# Antibody recognition of a chagasin-domain protein

The target was a protein from Clostridium felsineum containing a chagasin (proteinase inhibitor I42) domain, and the sequence used may represent just one domain of it. The binding site lay mainly on β-strands, extended into nearby loops, and mixed charged with nonpolar side chains. The binder was an antibody Fv.

Target sequence: MNSKDYGILLITTGINKIKLGEEVWIILDGNPSTGYNWKLDFEDSGIYRVQESFFLPSRTESVGTKGKAIWILKATDKGETVVSLNYARSFDKKPIKNVAYSIVVE

Starting Fv: VH: EVQLQQSGAELVKAGASVKLSCPASGLTDNNYYMHWVKQRPEQGLEWIGRIDMEDLDTKFDPKFQGKATITADTSSNTAYLQLSSLTSEDTAVYYCARGLVIATDYWGQGTTLTVSS VL: DIQMTQSSSSFSVSLGDRVTITCKATEDVIYFLAWYQQKPGSAPRLLISGVYLLQTGVPSRFSGSGSGKDYTLSITSLQTEDVATYYCQQSVSTPYTFGGGTKLEIK

Predicted complex (target, then binder):
């Protein structure tokens, strides 16, 4: 087994092929000290579930708390969907960044 | 507070099977994994597998497939580890541990299994 | 499978020492690296998750660092209660393998 097939980090270019029951990751740059956070636009509970999400602050002394927003999803049924996240302030309708991941669970 | 109160010590003859239990208390939902970890006397920790308490999906280290079966009763928040065809290699302490993917934050006290010939 | 190697199985240490325990993975484990402490007769205790996130109640003399395949657990100003065996674990892919452990012993 190729070790690079373990623990799939989702990519925005192309289709992410995932096996049923696998955990997959989304890792996005963020800075919550600015009031902006990544939020999942909506969850498709039929094909995947959000297992964990957390923010990992940079260790490099940043007072601004730059870091990584990490989302761990579990593939729970076969199918195709898009996972969309928005970078916005709390309750703000207008995000300043968006990302989308096309996934196929086989 | 989350507590994992594992079943008591077992002395079992080689060739038999045993089922160890890990009832959990202090939980508010089933969105967690229950992991099982083996530790032979004076040896390191060895991950056996885990069960997703939400949907009962299991994953195992391949070397325990056929030896170990992990099940759960979600209504009682109890996970089980069944070990079959016991040999002296199965003599160990077995821990259950609650967590998700990034880490396991609550551990049971361990169940000592002794396999006699 | 990802193998985790802790190159030293034991260290002889003195109180007040700075101790560094290493853990090497066969593949990049990204942020999915945890450290556990185990005292004789007791279950393991989670110290650090996400490479460097200290669990509630863990003294600030403990710290984690590393990236890619190479990780460390550091203890500054070693105390008597820190005499234990320490394990790393990766959770980037199943099986979620542990390192072989590093035991600290007082000189």
């Amino acid at each position: 087994m190729n070790s690079k097939d373990y623990g799939i980090l989702l990519i925005t270019t192309g289709i992410n092929k995932i096996k049923l029951g696998e955990e997959v990751w989304i890792i996005l740059d963020g800075n919550p000290s600015t009031g902006y956070n990544w939020k999942l636009d909506f969850e498709d509970s039929g094909i995947y579930r959000v297992q964990e999400s957390f923010f990992l602050p940079s260790r490099t002394e940043s007072v601004g708390t730059k870091g990584k927003a990490i989302w761990i999803l579990k593939a729970t049924d076969k199918g195709e969907t898009v996972v969309s996240l928005n970078y916005a302030r709390s309750f703000d309708k207008k995000p300043i960044k968006n990302v989308a991941y096309s996934i196929v669970v086989e | 507070e989350v507590q994992l109160q594992q079943s008591g010590a077992e002395l079992v003859k080689a060739g038999a099977s045993v089922k160890l239990s890990c009832p959990a208390s202090g939980l508010t939902d089933n969105n967690y994994y229950m992991h099982w970890v083996k530790q032979r006397p004076e040896q390191g920790l060895e991950w056996i597998g885990r069960i997703d308490m939400e949907d009962l999906d299991t994953k195992f280290d391949p070397k325990f497939q056929g030896k170990a079966t992990i099940t759960a009763d979600t209504s009682s928040n109890t996970a089980y580890l069944q070990l079959s065809s016991l040999t002296s290699e199965d003599t160990a302490v077995y821990y259950c541990a609650r967590g998700l993917v990034i880490a396991t934050d609550y551990w049971g006290q361990g169940t000592t299994l002794t396999v006699s010939s | 499978d990802i193998q985790m190697t802790q190159s030293s199985s034991s260290f002889s240490v003195s109180l007040g020492d700075r101790v560094t325990i290493t853990c090497k993975a066969t593949e990049d484990v990204i942020y999915f690296l945890a450290w556990y402490q185990q005292k004789p007769g007791s279950a393991p205790r989670l110290l650090i998750s996400g490479v460097y996130l200290l669990q509630t109640g863990v003294p600030s003399r403990f710290s984690g660092s590393g990236s890619g395949k190479d990780y460390t657990l550091s203890i500054t100003s070693l105390q008597t209660e820190d005499v234990a065996t320490y394990y790393c674990q990766q959770s980037v892919s199943t099986p979620y393998t542990f390192g072989g452990g590093t035991k600290l012993e007082i000189k």

Binder residues carry the prefix H: (heavy chain) or L: (light chain), and unprefixed residues belong to the target. Numbering is sequential along each chain rather than by an antibody scheme. All structures and changes in binding were computed, and none was measured.

At the start, the heavy chain faced a largely polar region around Glu23, Arg49, Gln51 and Lys74, while the light chain covered a more hydrophobic one including Trp25, Ile27, Leu56 and Ile70. Each mutation was made in the working design, the best so far, and compared with it.

## 1. L:Y31P

L:Tyr31, in CDR-L1, lay against Ile27, Leu56, Lys68 and Ile70. Replacing it with proline was predicted to destabilize the complex. Proline reached only Leu56, and L:Val92 also lost contact with Trp25. The small ring probably could not cover the patch spanned by tyrosine.

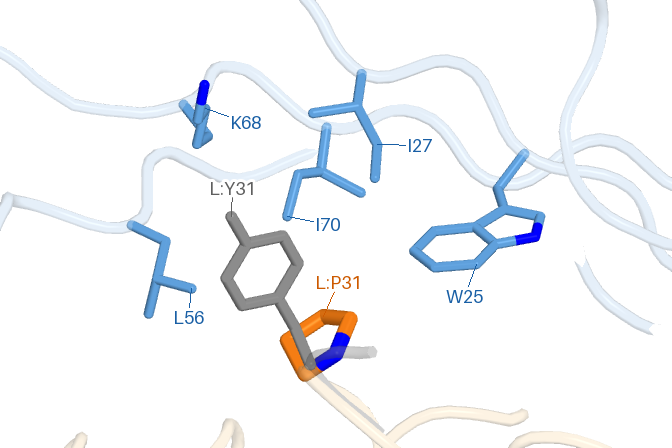
L:Y31P near Trp25, Ile27, Leu56, Lys68 and Ile70, with the old side chain in gray, the new one in orange and target residues in blue. These views use one predicted model apiece and draw its polar contacts as dashes; a bond that most other predictions lack is treated as absent in the text.

## 2. H:V101R

In CDR-H3, H:Val101 touched Glu23 and Ile72, and its backbone hydrogen-bonded to Glu52. Arginine here left predicted stability about the same. It kept the Ile72 and Glu52 interactions, formed a salt bridge with Glu23 and hydrogen-bonded to the Tyr6 backbone. Elsewhere L:Ile30 met Met1, while packing was lost between H:Asp57 and Lys74, L:Ile2 and Tyr6, and L:Val92 and Trp25. Gains and losses may have cancelled, and valine was retained.

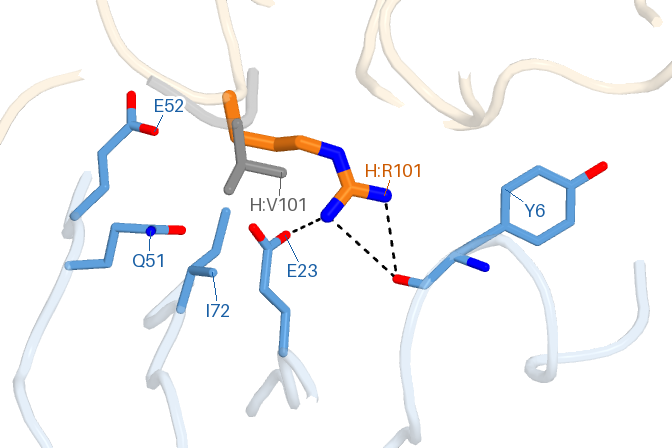
H:V101R with Tyr6, Glu23, Gln51, Glu52 and Ile72.

## 3. H:Y33R

H:Tyr33 of CDR-H1 hydrogen-bonded to Glu23 and rested on Gln51. Its exchange for arginine was predicted to be roughly neutral. Arginine formed a salt bridge with Glu23, and the L:Gly66 backbone gained a hydrogen bond to Arg59. However, both this position and H:Leu100 lost Gln51, and the contacts of H:Val101 with Glu23 and L:Ile2 with Tyr6 disappeared. The new charge pair apparently only offset the lost packing, so tyrosine stayed.

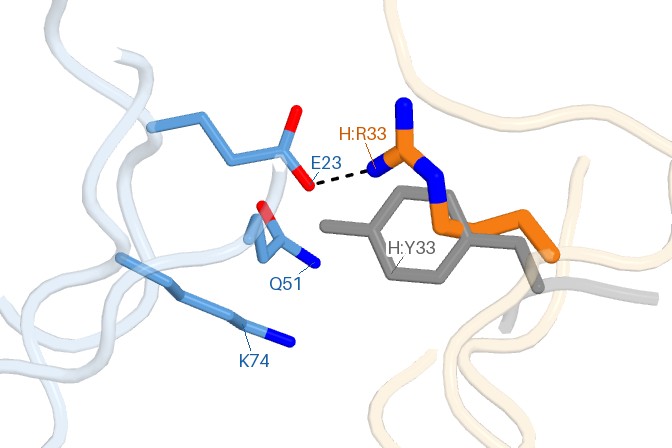
H:Y33R beside Glu23, Gln51 and Lys74.

## 4. H:D52S

H:Asp52, in CDR-H2, formed salt bridges with Arg49 and Lys74. Serine was predicted to destabilize the complex severely. No reliable binding arrangement emerged, so the new contacts could not be described. A neutral hydroxyl cannot balance positive charge as a carboxylate does, which suggests that the aspartate anchored the loop to this basic patch.

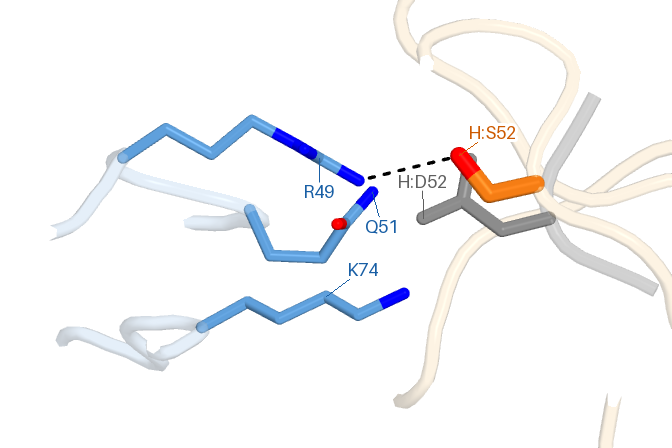
H:D52S with Arg49, Gln51 and Lys74.

## 5. L:Y31M

Methionine was substituted for L:Tyr31, whose side chain covered Ile27, Leu56, Lys68 and Ile70. The prediction was a less stable complex. Methionine held on to Leu56 and Ile70 but missed Ile27 and Lys68. Hydrophobicity alone seemed insufficient: like proline, this slender side chain lacked the broad face of an aromatic ring.

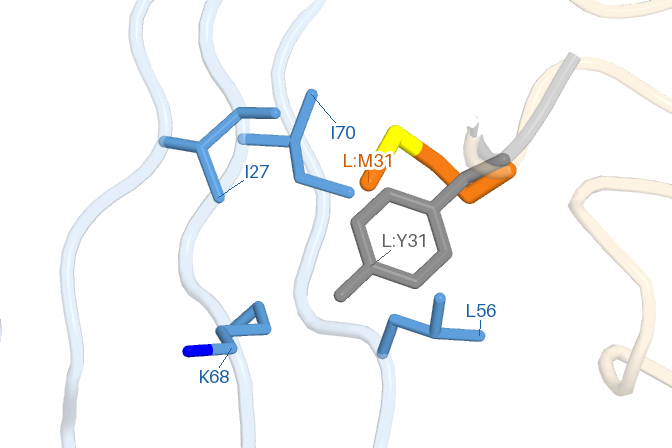
L:Y31M among Ile27, Leu56, Lys68 and Ile70.

## 6. L:E27Q

L:Glu27, in CDR-L1, had no persistent contact with the target. Converting it to glutamine had little effect on predicted stability. Glutamine found no partner either, so the charge here probably mattered little, and the mutation was not kept.

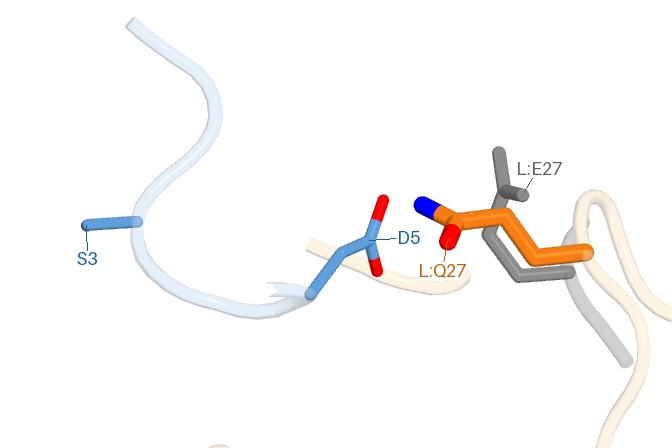
L:E27Q with Ser3 and Asp5.

## 7. H:L100G

H:Leu100 of CDR-H3 pressed against Gln51 and Glu52. Removing its side chain was predicted to stabilize the complex, and this became the working design. Glycine only grazed those residues, but H:Asn31 gained a hydrogen bond to the Val50 backbone. A bulky hydrocarbon may have suited the polar surface poorly, and a smaller, more flexible residue may have let the neighboring loops settle closer.

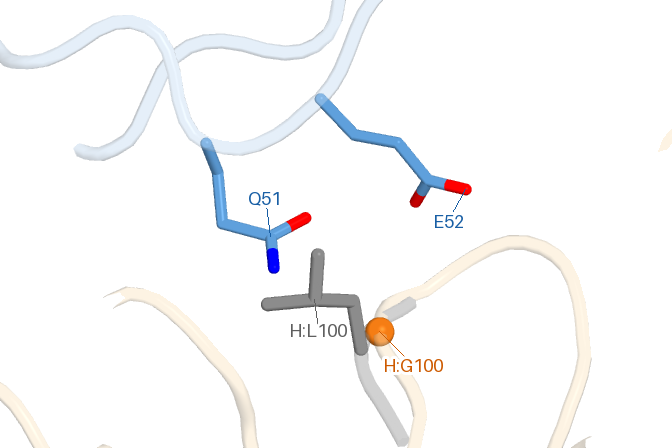
H:L100G next to Gln51 and Glu52.

## 8. L:Y96F

L:Tyr96 of CDR-L3 had hydrogen-bonded to Glu23 at the start but only brushed it in the working design. Phenylalanine, which lacks the hydroxyl, was predicted to destabilize the complex. It made no lasting target contact, and H:Asp57 stopped packing against Lys74. The hydroxyl may still have supported the polar surroundings of Glu23, although so faint a contact does not fully explain the loss.

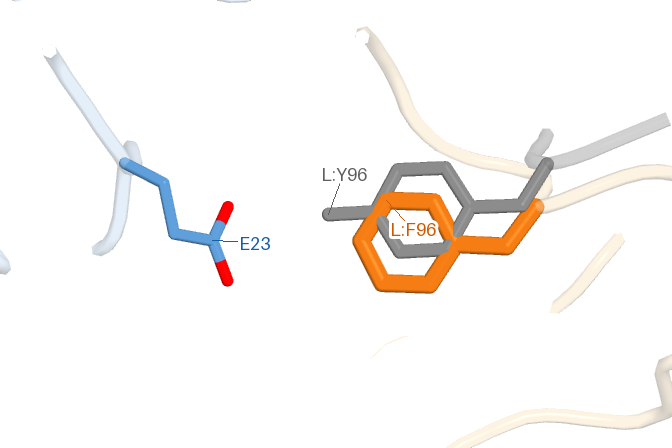
L:Y96F and Glu23.

## 9. H:V101R

Arginine was tried again at H:Val101, now adjacent to H:Gly100, where valine still touched Glu23 and Ile72 and bonded to Glu52 through its backbone. This time a loss of stability was predicted. Arginine again paired with Glu23, preserved the Ile72 and Glu52 interactions, and cost H:Asp57 its packing on Lys74. The Tyr6 hydrogen bond seen in design 2 was absent, perhaps leaving less to compensate. In neither setting did the added salt bridge bring a net predicted gain.

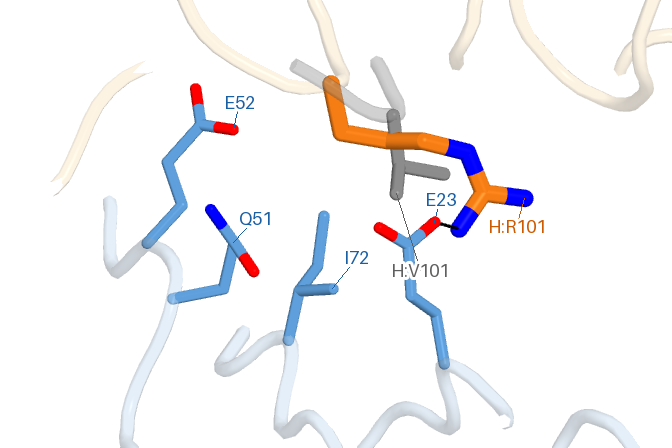
H:V101R with Glu23, Gln51, Glu52 and Ile72.

## 10. L:Y31R

L:Tyr31, still spanning Ile27, Leu56, Lys68 and Ile70, was changed to arginine. Strong destabilization was predicted, and the Fv could not be placed on the target with confidence. Beyond removing the aromatic ring, as proline and methionine had, arginine would bring a positive charge to a hydrophobic patch bordered by Lys68. That may account for its larger penalty.

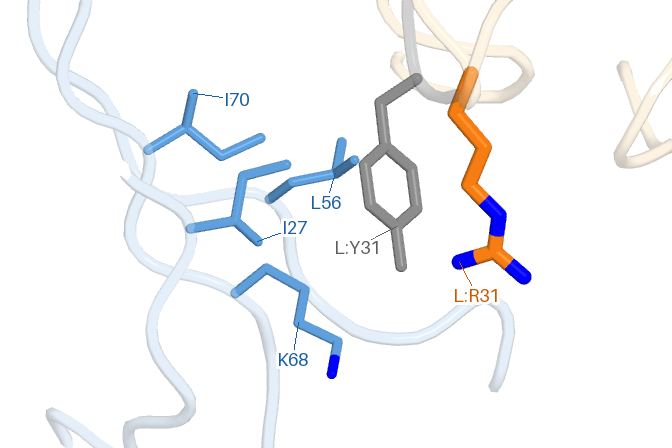
L:Y31R laid onto the working design's pose, with Ile27, Leu56, Lys68 and Ile70.

## 11. L:Y52Q

In CDR-L2, L:Tyr52 lay against Leu56 and Arg59 and hydrogen-bonded to the Pro57 backbone. Glutamine was predicted to make the complex less stable. It kept all the same partners, so their identities do not explain the result. Possibly a flexible amide packed less effectively against leucine and arginine than a rigid aromatic ring.

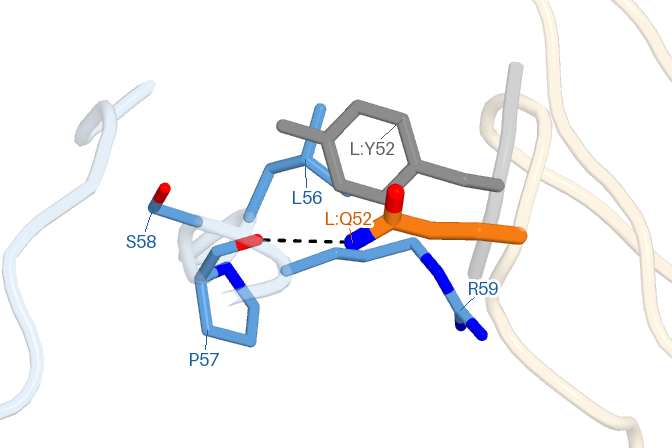
L:Y52Q alongside Leu56, Pro57, Ser58 and Arg59.

## 12. H:E54V

H:Glu54, in CDR-H2, packed against Arg49 without forming a salt bridge. Valine was predicted to stabilize the complex and was carried into the working design. It too rested on Arg49, so no new partner accounted for the gain. With H:Asp52 and H:Asp55 already pairing with that arginine, the glutamate may have been surplus charge in an acidic loop, whereas valine could cover the arginine's aliphatic portion at a lower cost in desolvation.

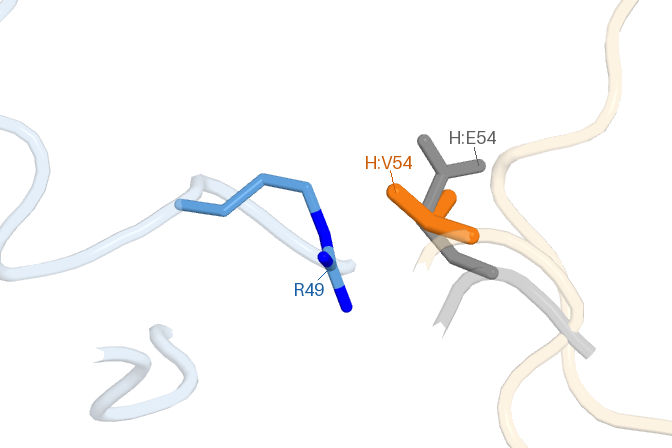
H:E54V against Arg49.

## 13. L:T94P

L:Thr94 of CDR-L3 did not consistently touch the target. With proline in its place, predicted stability was essentially unchanged. Proline also stayed clear of the target, and the loop seemed to tolerate its constraint without profiting from it. Threonine was retained.

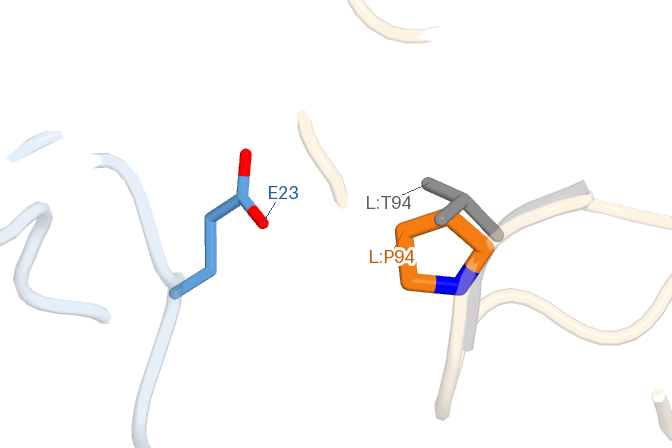
L:T94P with Glu23.

## 14. L:V92I

L:Val92, also in CDR-L3, contacted Ile8 and Trp25 in the working design. Lengthening it to isoleucine neither stabilized nor destabilized the modelled complex appreciably. Isoleucine kept Trp25 but lost Ile8. Either branched side chain appeared adequate beside the tryptophan, and valine remained.

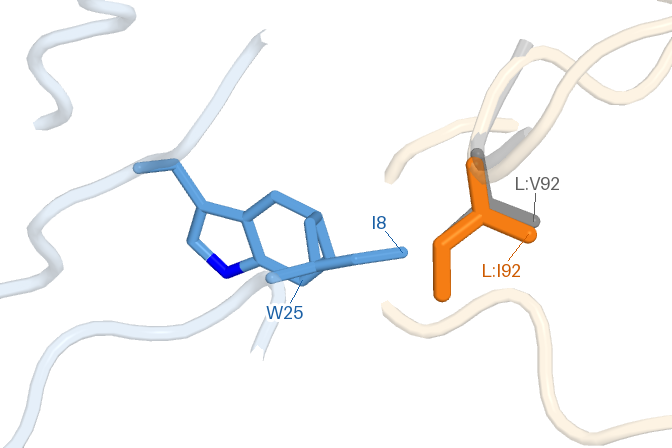
L:V92I near Ile8 and Trp25.

## 15. H:G99S

H:Gly99, in CDR-H3, made only marginal contact with Gln51. Serine was predicted to destabilize the complex greatly. It had no stable target partner, and H:Val101 exchanged its contact with Glu23 for one with Gln51. That shift suggests an indirect effect: the loop may have needed glycine's small size or unusual backbone freedom to hold its shape.

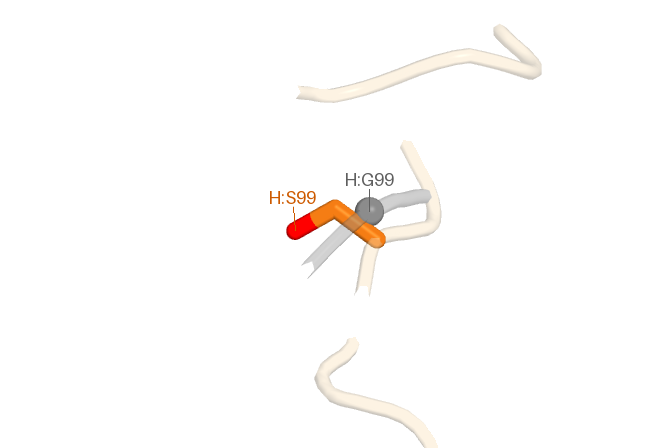
H:G99S, with no target residue close enough to be drawn.

## 16. L:S93A

L:Ser93 of CDR-L3 lay just within reach of Asp5. Alanine produced no clear change in predicted stability. It packed against Tyr6 instead, which suggests that neither peripheral contact contributed much, and it was not adopted.

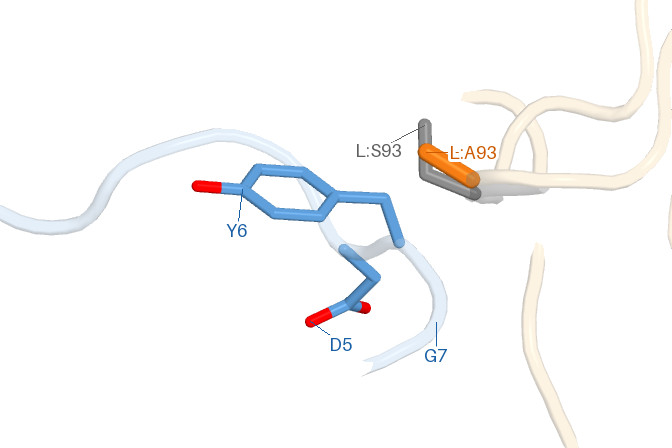
L:S93A with Asp5, Tyr6 and Gly7.

## The final design

The best design overall was design 12, carrying H:L100G/E54V and an unchanged light chain. Its complex was predicted to be far more stable than the starting one, although the modelled interface was only moderately certain.

Final Fv: VH: EVQLQQSGAELVKAGASVKLSCPASGLTDNNYYMHWVKQRPEQGLEWIGRIDMVDLDTKFDPKFQGKATITADTSSNTAYLQLSSLTSEDTAVYYCARGGVIATDYWGQGTTLTVSS VL: DIQMTQSSSSFSVSLGDRVTITCKATEDVIYFLAWYQQKPGSAPRLLISGVYLLQTGVPSRFSGSGSGKDYTLSITSLQTEDVATYYCQQSVSTPYTFGGGTKLEIK

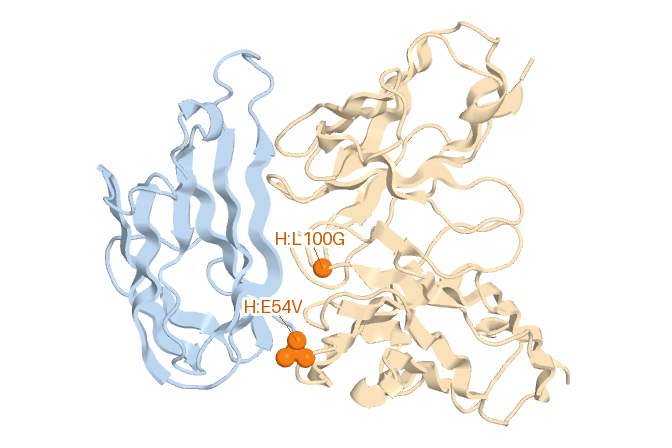
The final complex, with the target in pale blue, the binder in pale orange and side chains differing from the start as orange spheres.

## What the target asked of a binder

At the basic patch of Arg49 and Lys74, the predictions favored well-placed carboxylates. H:Asp52 appeared essential, with H:Asp55 and H:Asp57 supplying further salt bridges, though those two were never varied. At H:54, which only packed against Arg49, a compact nonpolar residue was preferred to another acid.

On the hydrophobic side, the predictions favored aromatic rings: L:Tyr31 across Ile27, Leu56, Lys68 and Ile70, and L:Tyr52 against Leu56 and Arg59. The untested L:Phe32 covered Trp25 and Ile72, and either valine or isoleucine served at L:92.

Near Gln51 and Glu52, they favored glycine at both H:99 and H:100, followed by H:Val101 packing on Glu23 and Ile72. Glu23, already paired with H:Arg50, was adequately served by H:Tyr33 and the nearby hydroxyl of L:Tyr96, and extra arginines offered no advantage.

The changes to avoid, by these predictions, were removing the charge at H:52, the ring at L:31 or L:52, or the hydroxyl at L:96, adding bulk at H:99 or H:100, and bringing a positive charge to L:31 or, beside H:Gly100, to H:101.